# A nanobody against a DUF2200 helical surface

A histidine on a helix, able both to pack against rings and to form hydrogen bonds, distinguished this site on a bacterial DUF2200 domain-containing protein. Lysines followed it along the chain, and the site also took in hydrophobic side chains and a cysteine-bearing loop. All structures and binding effects described here were predicted, and none should be taken as an experimental result.

Target sequence: MEKHRIYSVSVASVYPHYVAKAEKKGRTKAEVDEIICWLTGYGPQALDDQLAKNTSLENFFAQAPRMNPSRSLITGVICGVRVEEIQDTTMREIRYLDKLIDELAKGKAMDKILRK

Starting nanobody: DVQLVESGGGLVQPGGSLRLSCAASGFTYDDSYMGWFRQAPGKEREFIGAINWDTGLTYYADSEQGRFTISRDNSKNTLYLQMNSLRPEDTAVYYCAKTEYDDILFYEPRIYDYWGQGTLVTVSS

Co-folded model of the target and the binder:
């Protein structure tokens, strides 16, 4: 199976960019963390542990305690691509997170971001 | 339309320093990434680092280990790359690039929509 180089990038290297994007728009790190935890099933301490270990994006999602089944309700465009049309599983998980953080930065309420 | 023009390349001795500039036009304050890439003869284009134009947050390729610094001057709409402790293997054409979107995959050249023509850096004794 051919691995995409992007998947070896650590979650810790992109995480500050998510937080900065949210905080620039008056949202909080706590909200970013809640979104990540909702998506992946990591608890807050487990998330911190993964960041401290420099876990790759690929392993971060592969080792997730439980990827939220409601993530399939995430649709729409992020960075010019419709998330529901992404075939590669790892890339789709990354883009789900991207989409949710973009919604946060655009002012969407948490109860609308966290699909049910 | 977005235009990017690199300058500041040239011949430098090993151990030397060089500062590259990328003059950008056709946009003002947006939440996208600008990045620096390089391409040595016969090699693939290599990511050096990027900056989010809105937040100012930077990211660098692990291989550079603190030798290179990216900065910007919003008043001049200009991106900079400060290169220190240069080595012969740093010889390449250096490019600046800009994404259309605030895409966290900023280390991937395929997501960059706009590219400069490049500036040659030669590190030679």
């Amino acid at each position: 199976m051919e691995k995409h180089r992007i998947y070896s990038v650590s979650v810790a290297s992109v995480y500050p960019h998510y937080v900065a994007k949210a905080e620039k728009k008056g949202r909080t790190k706590a909200e970013v963390d809640e979104i990540i935890c909702w998506l992946t099933g990591y608890g807050p301490q487990a998330l911190d542990d993964q960041l401290a270990k420099n876990t790759s994006l690929e392993n971060f999602f592969a080792q997730a305690p439980r990827m939220n089944p409601s993530r399939s309700l995430i649709t729409g465009v992020i960075c010019g691509v419709r998330v529901e049309e992404i075939q590669d599983t790892t890339m789709r998980e990354i883009r789900y997170l991207d989409k949710l953080i973009d919604e946060l930065a655009k002012g969407k309420a948490m109860d609308k971001i966290l699909r049910k | 339309d977005v235009q990017l023009v690199e300058s500041g390349g040239g011949l430098v001795q090993p151990g030397g320093s060089l500062r590259l500039s990328c003059a950008a036009s056709g946009f003002t304050y947006d939440d996208s990434y600008m990045g620096w890439f390089r391409q040595a003869p016969g090699k693939e284009r290599e990511f050096i680092g990027a900056i989010n134009w809105d937040t100012g947050l930077t990211y660098y390729a692990d291989s550079e280990q603190g030798r290179f610094t990216i900065s910007r001057d919003n008043s001049k709409n200009t991106l900079y790359l400060q290169m220190n402790s240069l080595r012969p293997e740093d010889t390449a054409v250096y490019y600046c690039a800009k994404t259309e979107y605030d895409d966290i995959l900023f280390y991937e050249p395929r997501i960059y929509d706009y590219w400069g023509q490049g500036t040659l850096v030669t590190v030679s004794s």

Numbering runs sequentially along each chain, without an antibody scheme. Initially, binder Y33 in CDR1 packed against and hydrogen-bonded to the histidine, target H17, while CDR2 lay against target P16, A20 and K24. CDR3 supplied hydrophobic contacts and salt bridges to target K21 and R95. Each candidate was made from, and compared with, the best design so far, called the incumbent.

## CDR3 and the histidine helix

The first candidate changed T to Q at position 99 and D to W at position 103, and computed binding went up. Neither residue at 99 touched the target steadily. Binder D103 had paired with target R95 but sat near the like charge of target D98; tryptophan instead packed against target I78, C79 and D102. The pose shifted, and both edits were kept, with their contributions unresolved.

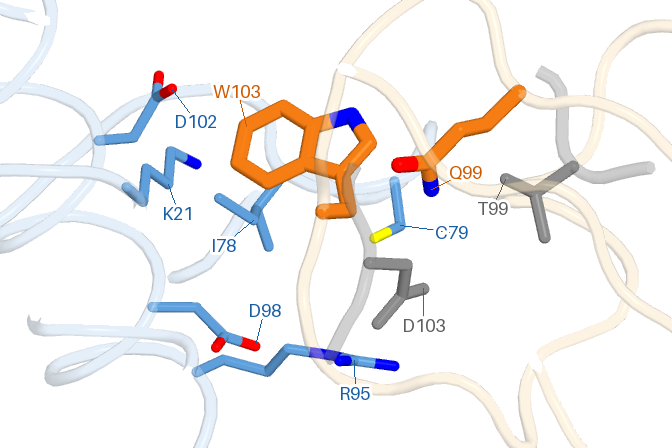
D to W at position 103 and T to Q at position 99, with old side chains gray, new ones orange, and target residues including I78, C79 and R95 blue. Each close-up shows one of several predicted models, with close polar atoms joined by dashes; the description keeps to bonds found in a majority of the models.

Changing Y to D at position 33 and Y to A at position 59 was expected to hurt. Both tyrosines had rested against target H17, and without them the binder could not be placed reliably. Loss of aromatic packing around the histidine was a plausible cause.

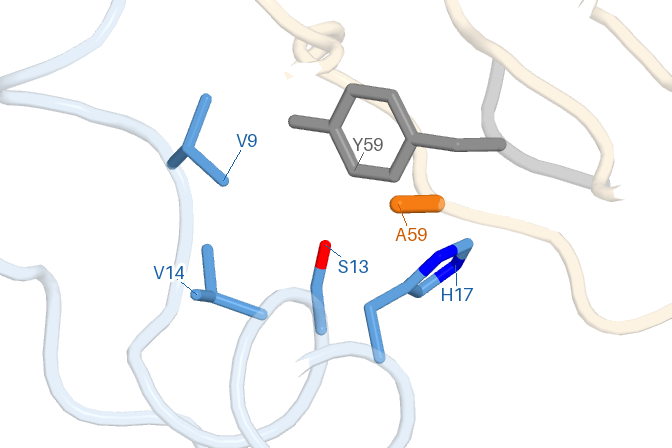
Y to A at position 59, with target V9, S13, V14 and H17.

A candidate with I to F at position 104 and R to V at position 110 was predicted to destabilize the complex severely. Binder I104 had fitted among target V14, H17, Y18 and K21, while binder R110 touched target C79. No dependable pose emerged. The rigid phenyl ring may have been too large, although losing the arginine could also have mattered.

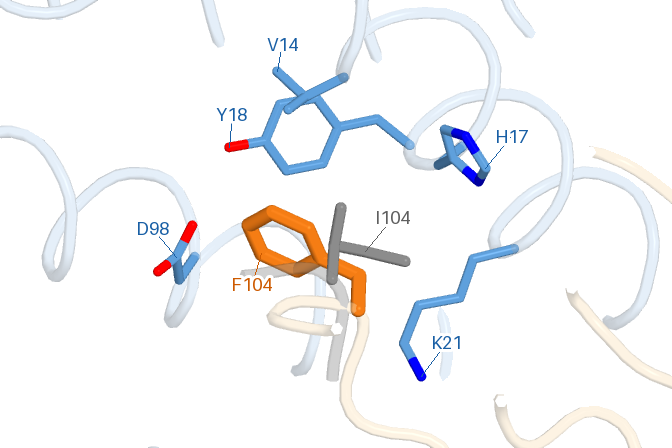
I to F at position 104, among target V14, H17, Y18 and K21.

## The cysteine loop and the lysine edge

With L to M at position 105 and I to L at position 111, computed binding went down. Binder L105 had touched target I6, I94, R95 and D98, of which methionine kept only D98. Position 111 still met target C79, so the main visible loss was at 105, though either edit could have been responsible.

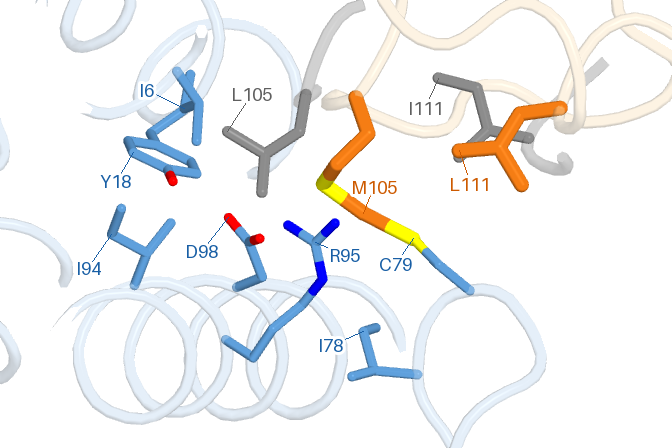
L to M at position 105 and I to L at position 111, near target I6, C79, I94 and D98.

Pairing N to H at position 52 with L to M at position 105 was predicted to stabilize the complex. In CDR2, histidine reached target K24, where asparagine had lacked a steady partner. The flexible methionine this time settled against target I78, C79 and R95, suggesting that its placement depended on its neighbours. Both edits entered the incumbent.

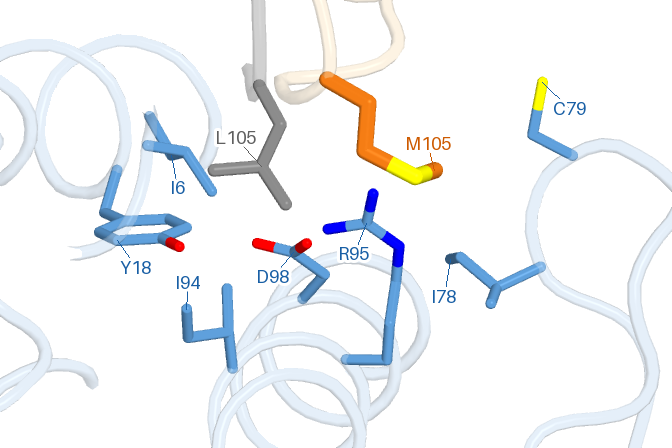
L to M at position 105, with target I6, I78, C79 and R95.

The edits Y to S at position 29 and D to P at position 113 lowered computed binding. Serine lost the tyrosine's hydrogen bond to target K24. Position 113 made no steady contact either way, but proline may have strained CDR3, since binder Y101 and R110 lost hydrogen bonds to target D102 and the target C79 backbone, respectively.

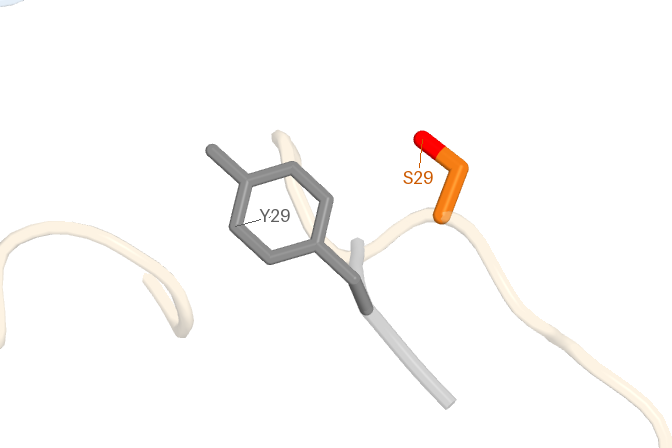
Y to S at position 29, with the old binder laid onto the new pose and no target residue near enough to draw.

On its own, W to K at position 103 was expected to hurt. Tryptophan had covered target I78, C79 and D102, whereas lysine only grazed C79. Lost packing offered one explanation, and a positive charge in the vicinity of target R95 another.

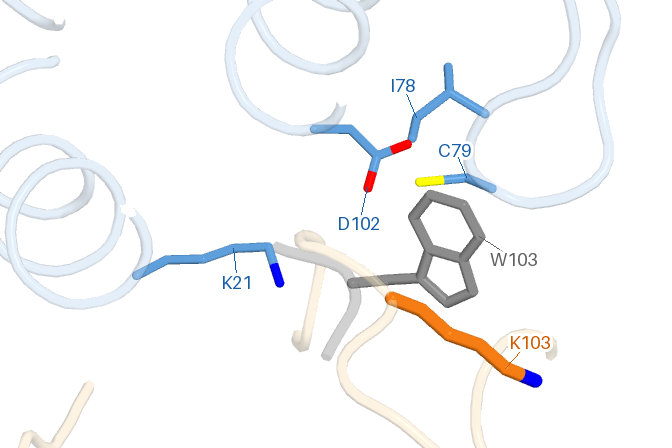
W to K at position 103, beside target K21, I78, C79 and D102.

Computed binding fell sharply with I to Q at position 111. Isoleucine had leaned on target C79, and the glutamine candidate had no reliable pose. This single edit suggested that a nonpolar side chain was needed here, either to cover the cysteine or to support the shape of CDR3.

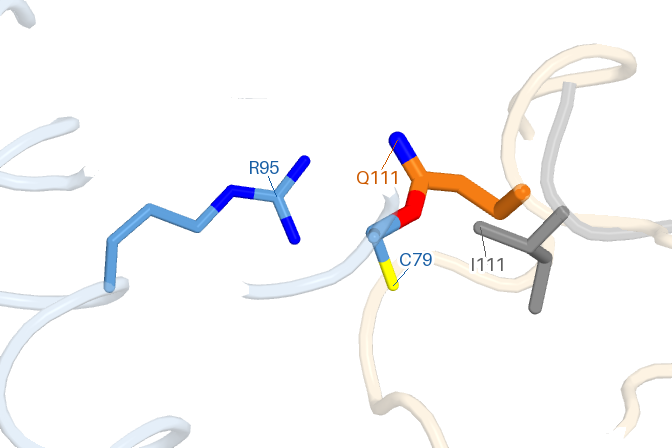
I to Q at position 111, with target C79 and R95.

## CDR1 and CDR2 along the helix

Combining Y to R at position 33 with D to T at position 102 was predicted to be strongly destabilizing. Binder Y33 had engaged target H17, and the backbone of binder D102 had hydrogen-bonded to target K21. The new pose was uncertain. Because threonine could in principle keep a backbone bond, suspicion fell more on the lost tyrosine.

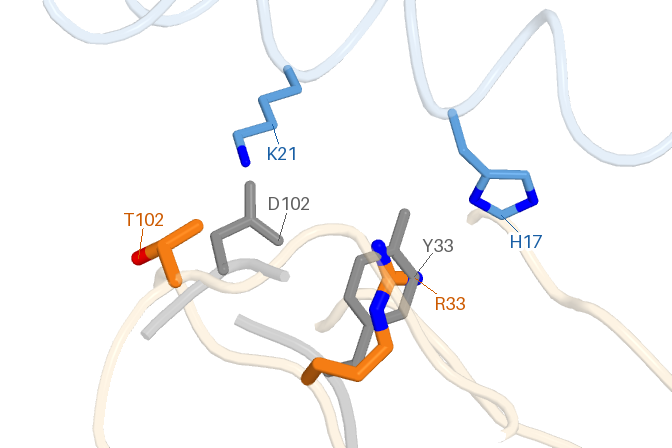
D to T at position 102 and Y to R at position 33, laid onto the earlier pose beside target H17 and K21.

Together, Y to S at position 29 and T to Y at position 58 were expected to help. Serine again gave up the hydrogen bond to target K24, while position 58 kept its backbone bond to target H17. These contacts did not explain the gain, but indicated that binder Y29 was dispensable in this setting. Both edits were carried forward.

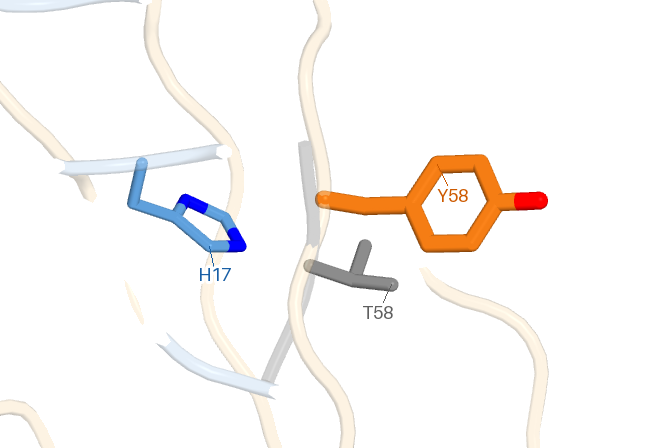
T to Y at position 58, with target H17.

For D to N at position 31 and L to S at position 57, computed binding dropped steeply. Binder D31 had formed salt bridges with target K24 and K25, and binder L57 had packed against target H17. The candidate could not be positioned with confidence, perhaps because it lost a complementary charge and a nonpolar contact at once.

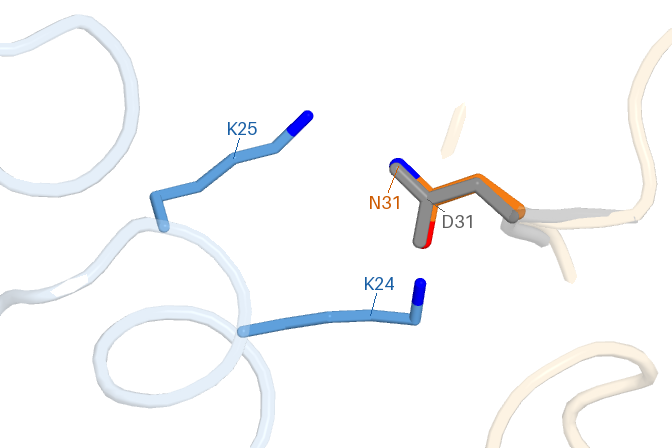
D to N at position 31, laid onto the earlier pose near target K24 and K25.

The next candidate, L to Q at position 57 with Y to A at position 59, was expected to hurt greatly. Both original residues had touched target H17, and the tyrosine had also hydrogen-bonded to target S13. No trustworthy pose remained, consistent with a need for nonpolar cover around the histidine.

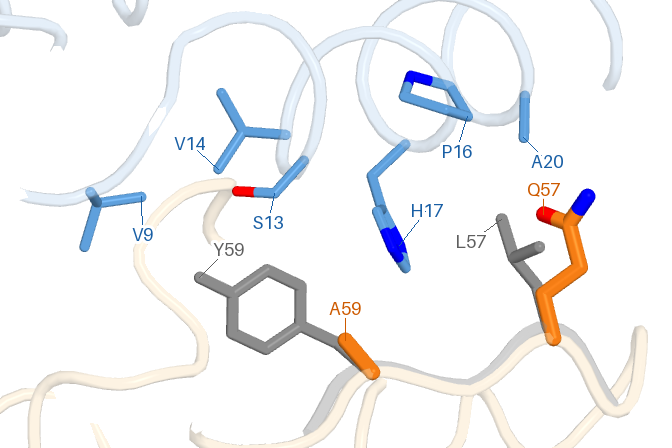
Y to A at position 59 and L to Q at position 57, laid onto the earlier pose with target S13, P16 and H17.

## The charged residues flanking the histidine

Changing H to Y at position 52 and W to D at position 103 sent computed binding far down. Position 52 moved its contact from target K24 to H17, and aspartate traded the tryptophan's broad packing for a salt bridge to target R95. The pose shifted, and binder Y58 lost its backbone bond to target H17.

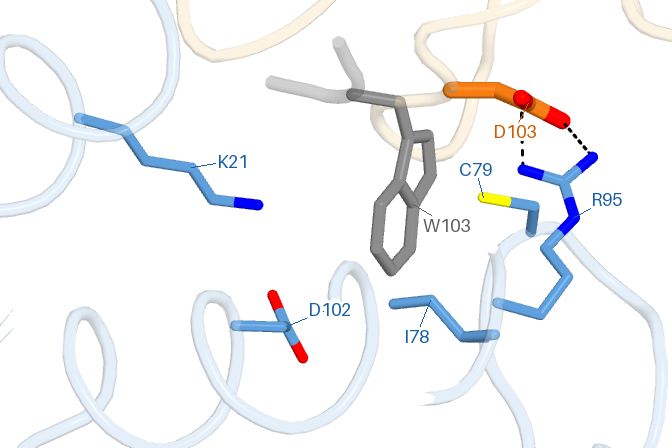
W to D at position 103, with target I78, C79, R95 and D102.

Made alone, W to D at position 103 was predicted to stabilize the complex. Aspartate touched target C79 and paired with target R95, and in the shifted pose binder D31 and D54 paired with target K21 and K25, respectively. The starting residue thus returned to the incumbent. The comparison implicated tyrosine at 52 in the preceding loss, and cautioned against crediting tryptophan for the first candidate's gain.

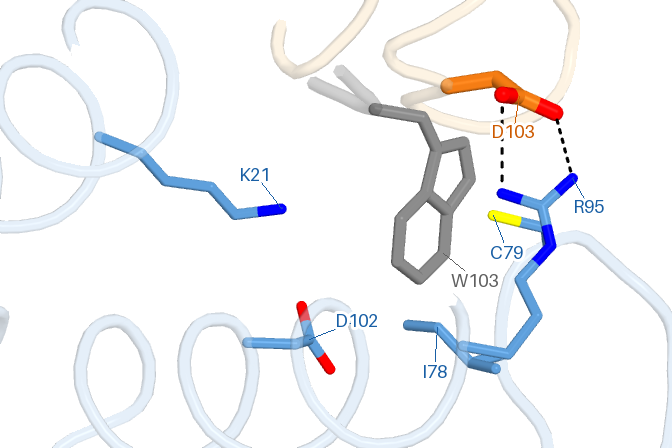
W to D at position 103, near target K21, C79 and R95.

A large fall in computed binding followed D to Q at position 31 and Y to I at position 59. Glutamine lost the salt bridge to target K21 and merely brushed target K25, while isoleucine lost the hydrogen bond to the target S13 backbone. Removing a like charge near target D102 apparently did not compensate.

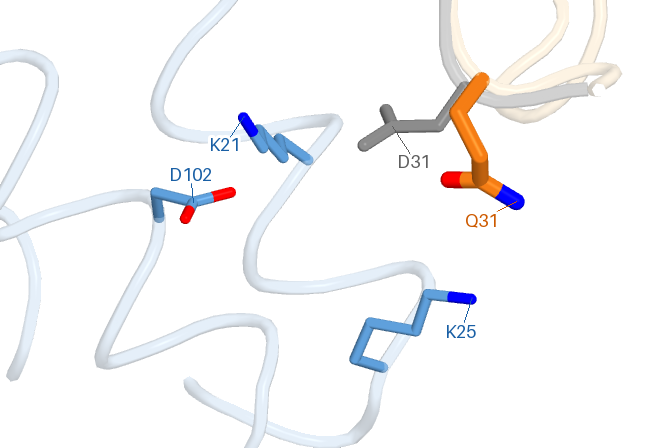
D to Q at position 31, with target K21, K25 and D102.

The pair H to Y at position 52 and P to E at position 109 was predicted to destabilize the complex markedly. Tyrosine packed against target H17, which histidine had scarcely reached, but the salt bridges from binder D31 to target K21 and binder D54 to target K25 disappeared. Position 109 had no steady partner in either form. Tyrosine at 52 again looked unfavorable, although removing proline may also have loosened CDR3.

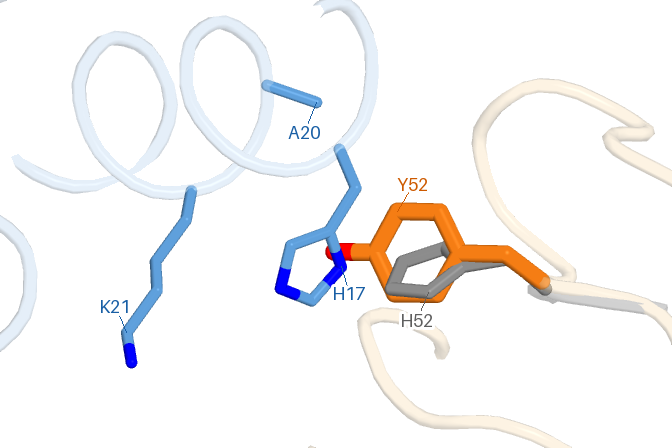
H to Y at position 52, with the old binder laid onto the new pose near target H17, A20 and K21.

## The hydrophobic patch near the target's N-terminus

With L to M at position 57 and Y to V at position 107, computed binding declined. Methionine added target A20 to the contacts with target P16 and H17. Valine still touched target R5, I6 and V9 but lacked the tyrosine's hydrogen bond to the I6 backbone. That loss, together with broken salt bridges to target K21 and K25, may have outweighed the new contacts.

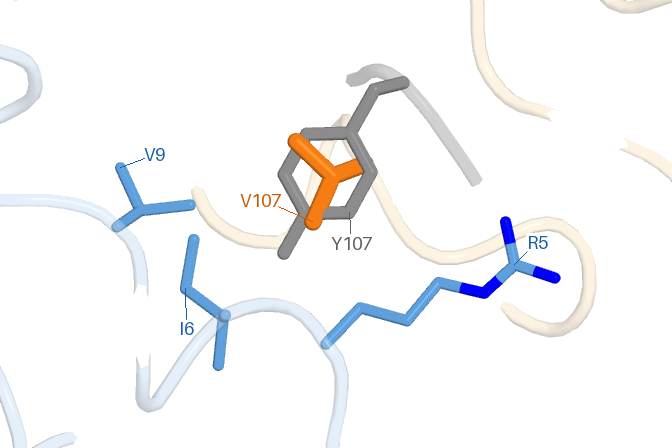
Y to V at position 107, with target R5, I6 and V9.

Changing Y to Q at position 33 and I to L at position 104 was expected to hurt badly. The edits removed the ring against target H17 and altered the branching of a side chain nestled among target I6, V14, H17 and Y18. No reliable pose was found, and the two effects could not be separated.

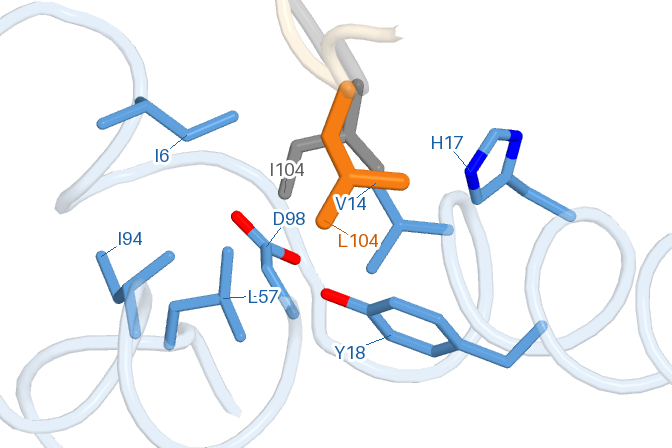
I to L at position 104, laid onto the earlier pose among target I6, V14, H17 and Y18.

## The interface as a whole

The best design was the candidate made by restoring aspartate alone at position 103. It differed from the start by S29, H52, Y58, Q99 and M105, had a confidently modelled interface, and was predicted to bind far better.

Its sequence was: DVQLVESGGGLVQPGGSLRLSCAASGFTSDDSYMGWFRQAPGKEREFIGAIHWDTGLYYYADSEQGRFTISRDNSKNTLYLQMNSLRPEDTAVYYCAKQEYDDIMFYEPRIYDYWGQGTLVTVSS

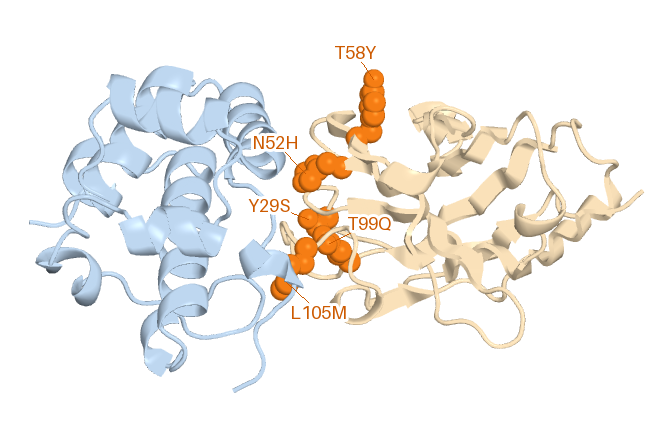
The final complex, with the target pale blue, the binder pale orange, and side chains that differ from the start as orange spheres.

The predictions favored a binder that met target H17 and its helix with tyrosines at 33 and 59 and a nonpolar residue at 57. In CDR3 they favored isoleucine at 104 against target V14 and Y18, and tyrosine at 107 to pack and hydrogen-bond at target I6. Acidic residues at binder positions 31, 54, 102 and 103 complemented target K21, K25 and R95. Most of these preferences rested on paired edits or on contacts alone.

The cleanest comparisons favored aspartate over tryptophan, and tryptophan over lysine, at 103, along with isoleucine over glutamine at 111 and histidine over tyrosine at 52. More broadly, the predictions argued against stripping the cover from target H17, neutralizing binder D31 or reshaping binder I104, and against added packing that came at the cost of salt bridges and hydrogen bonds.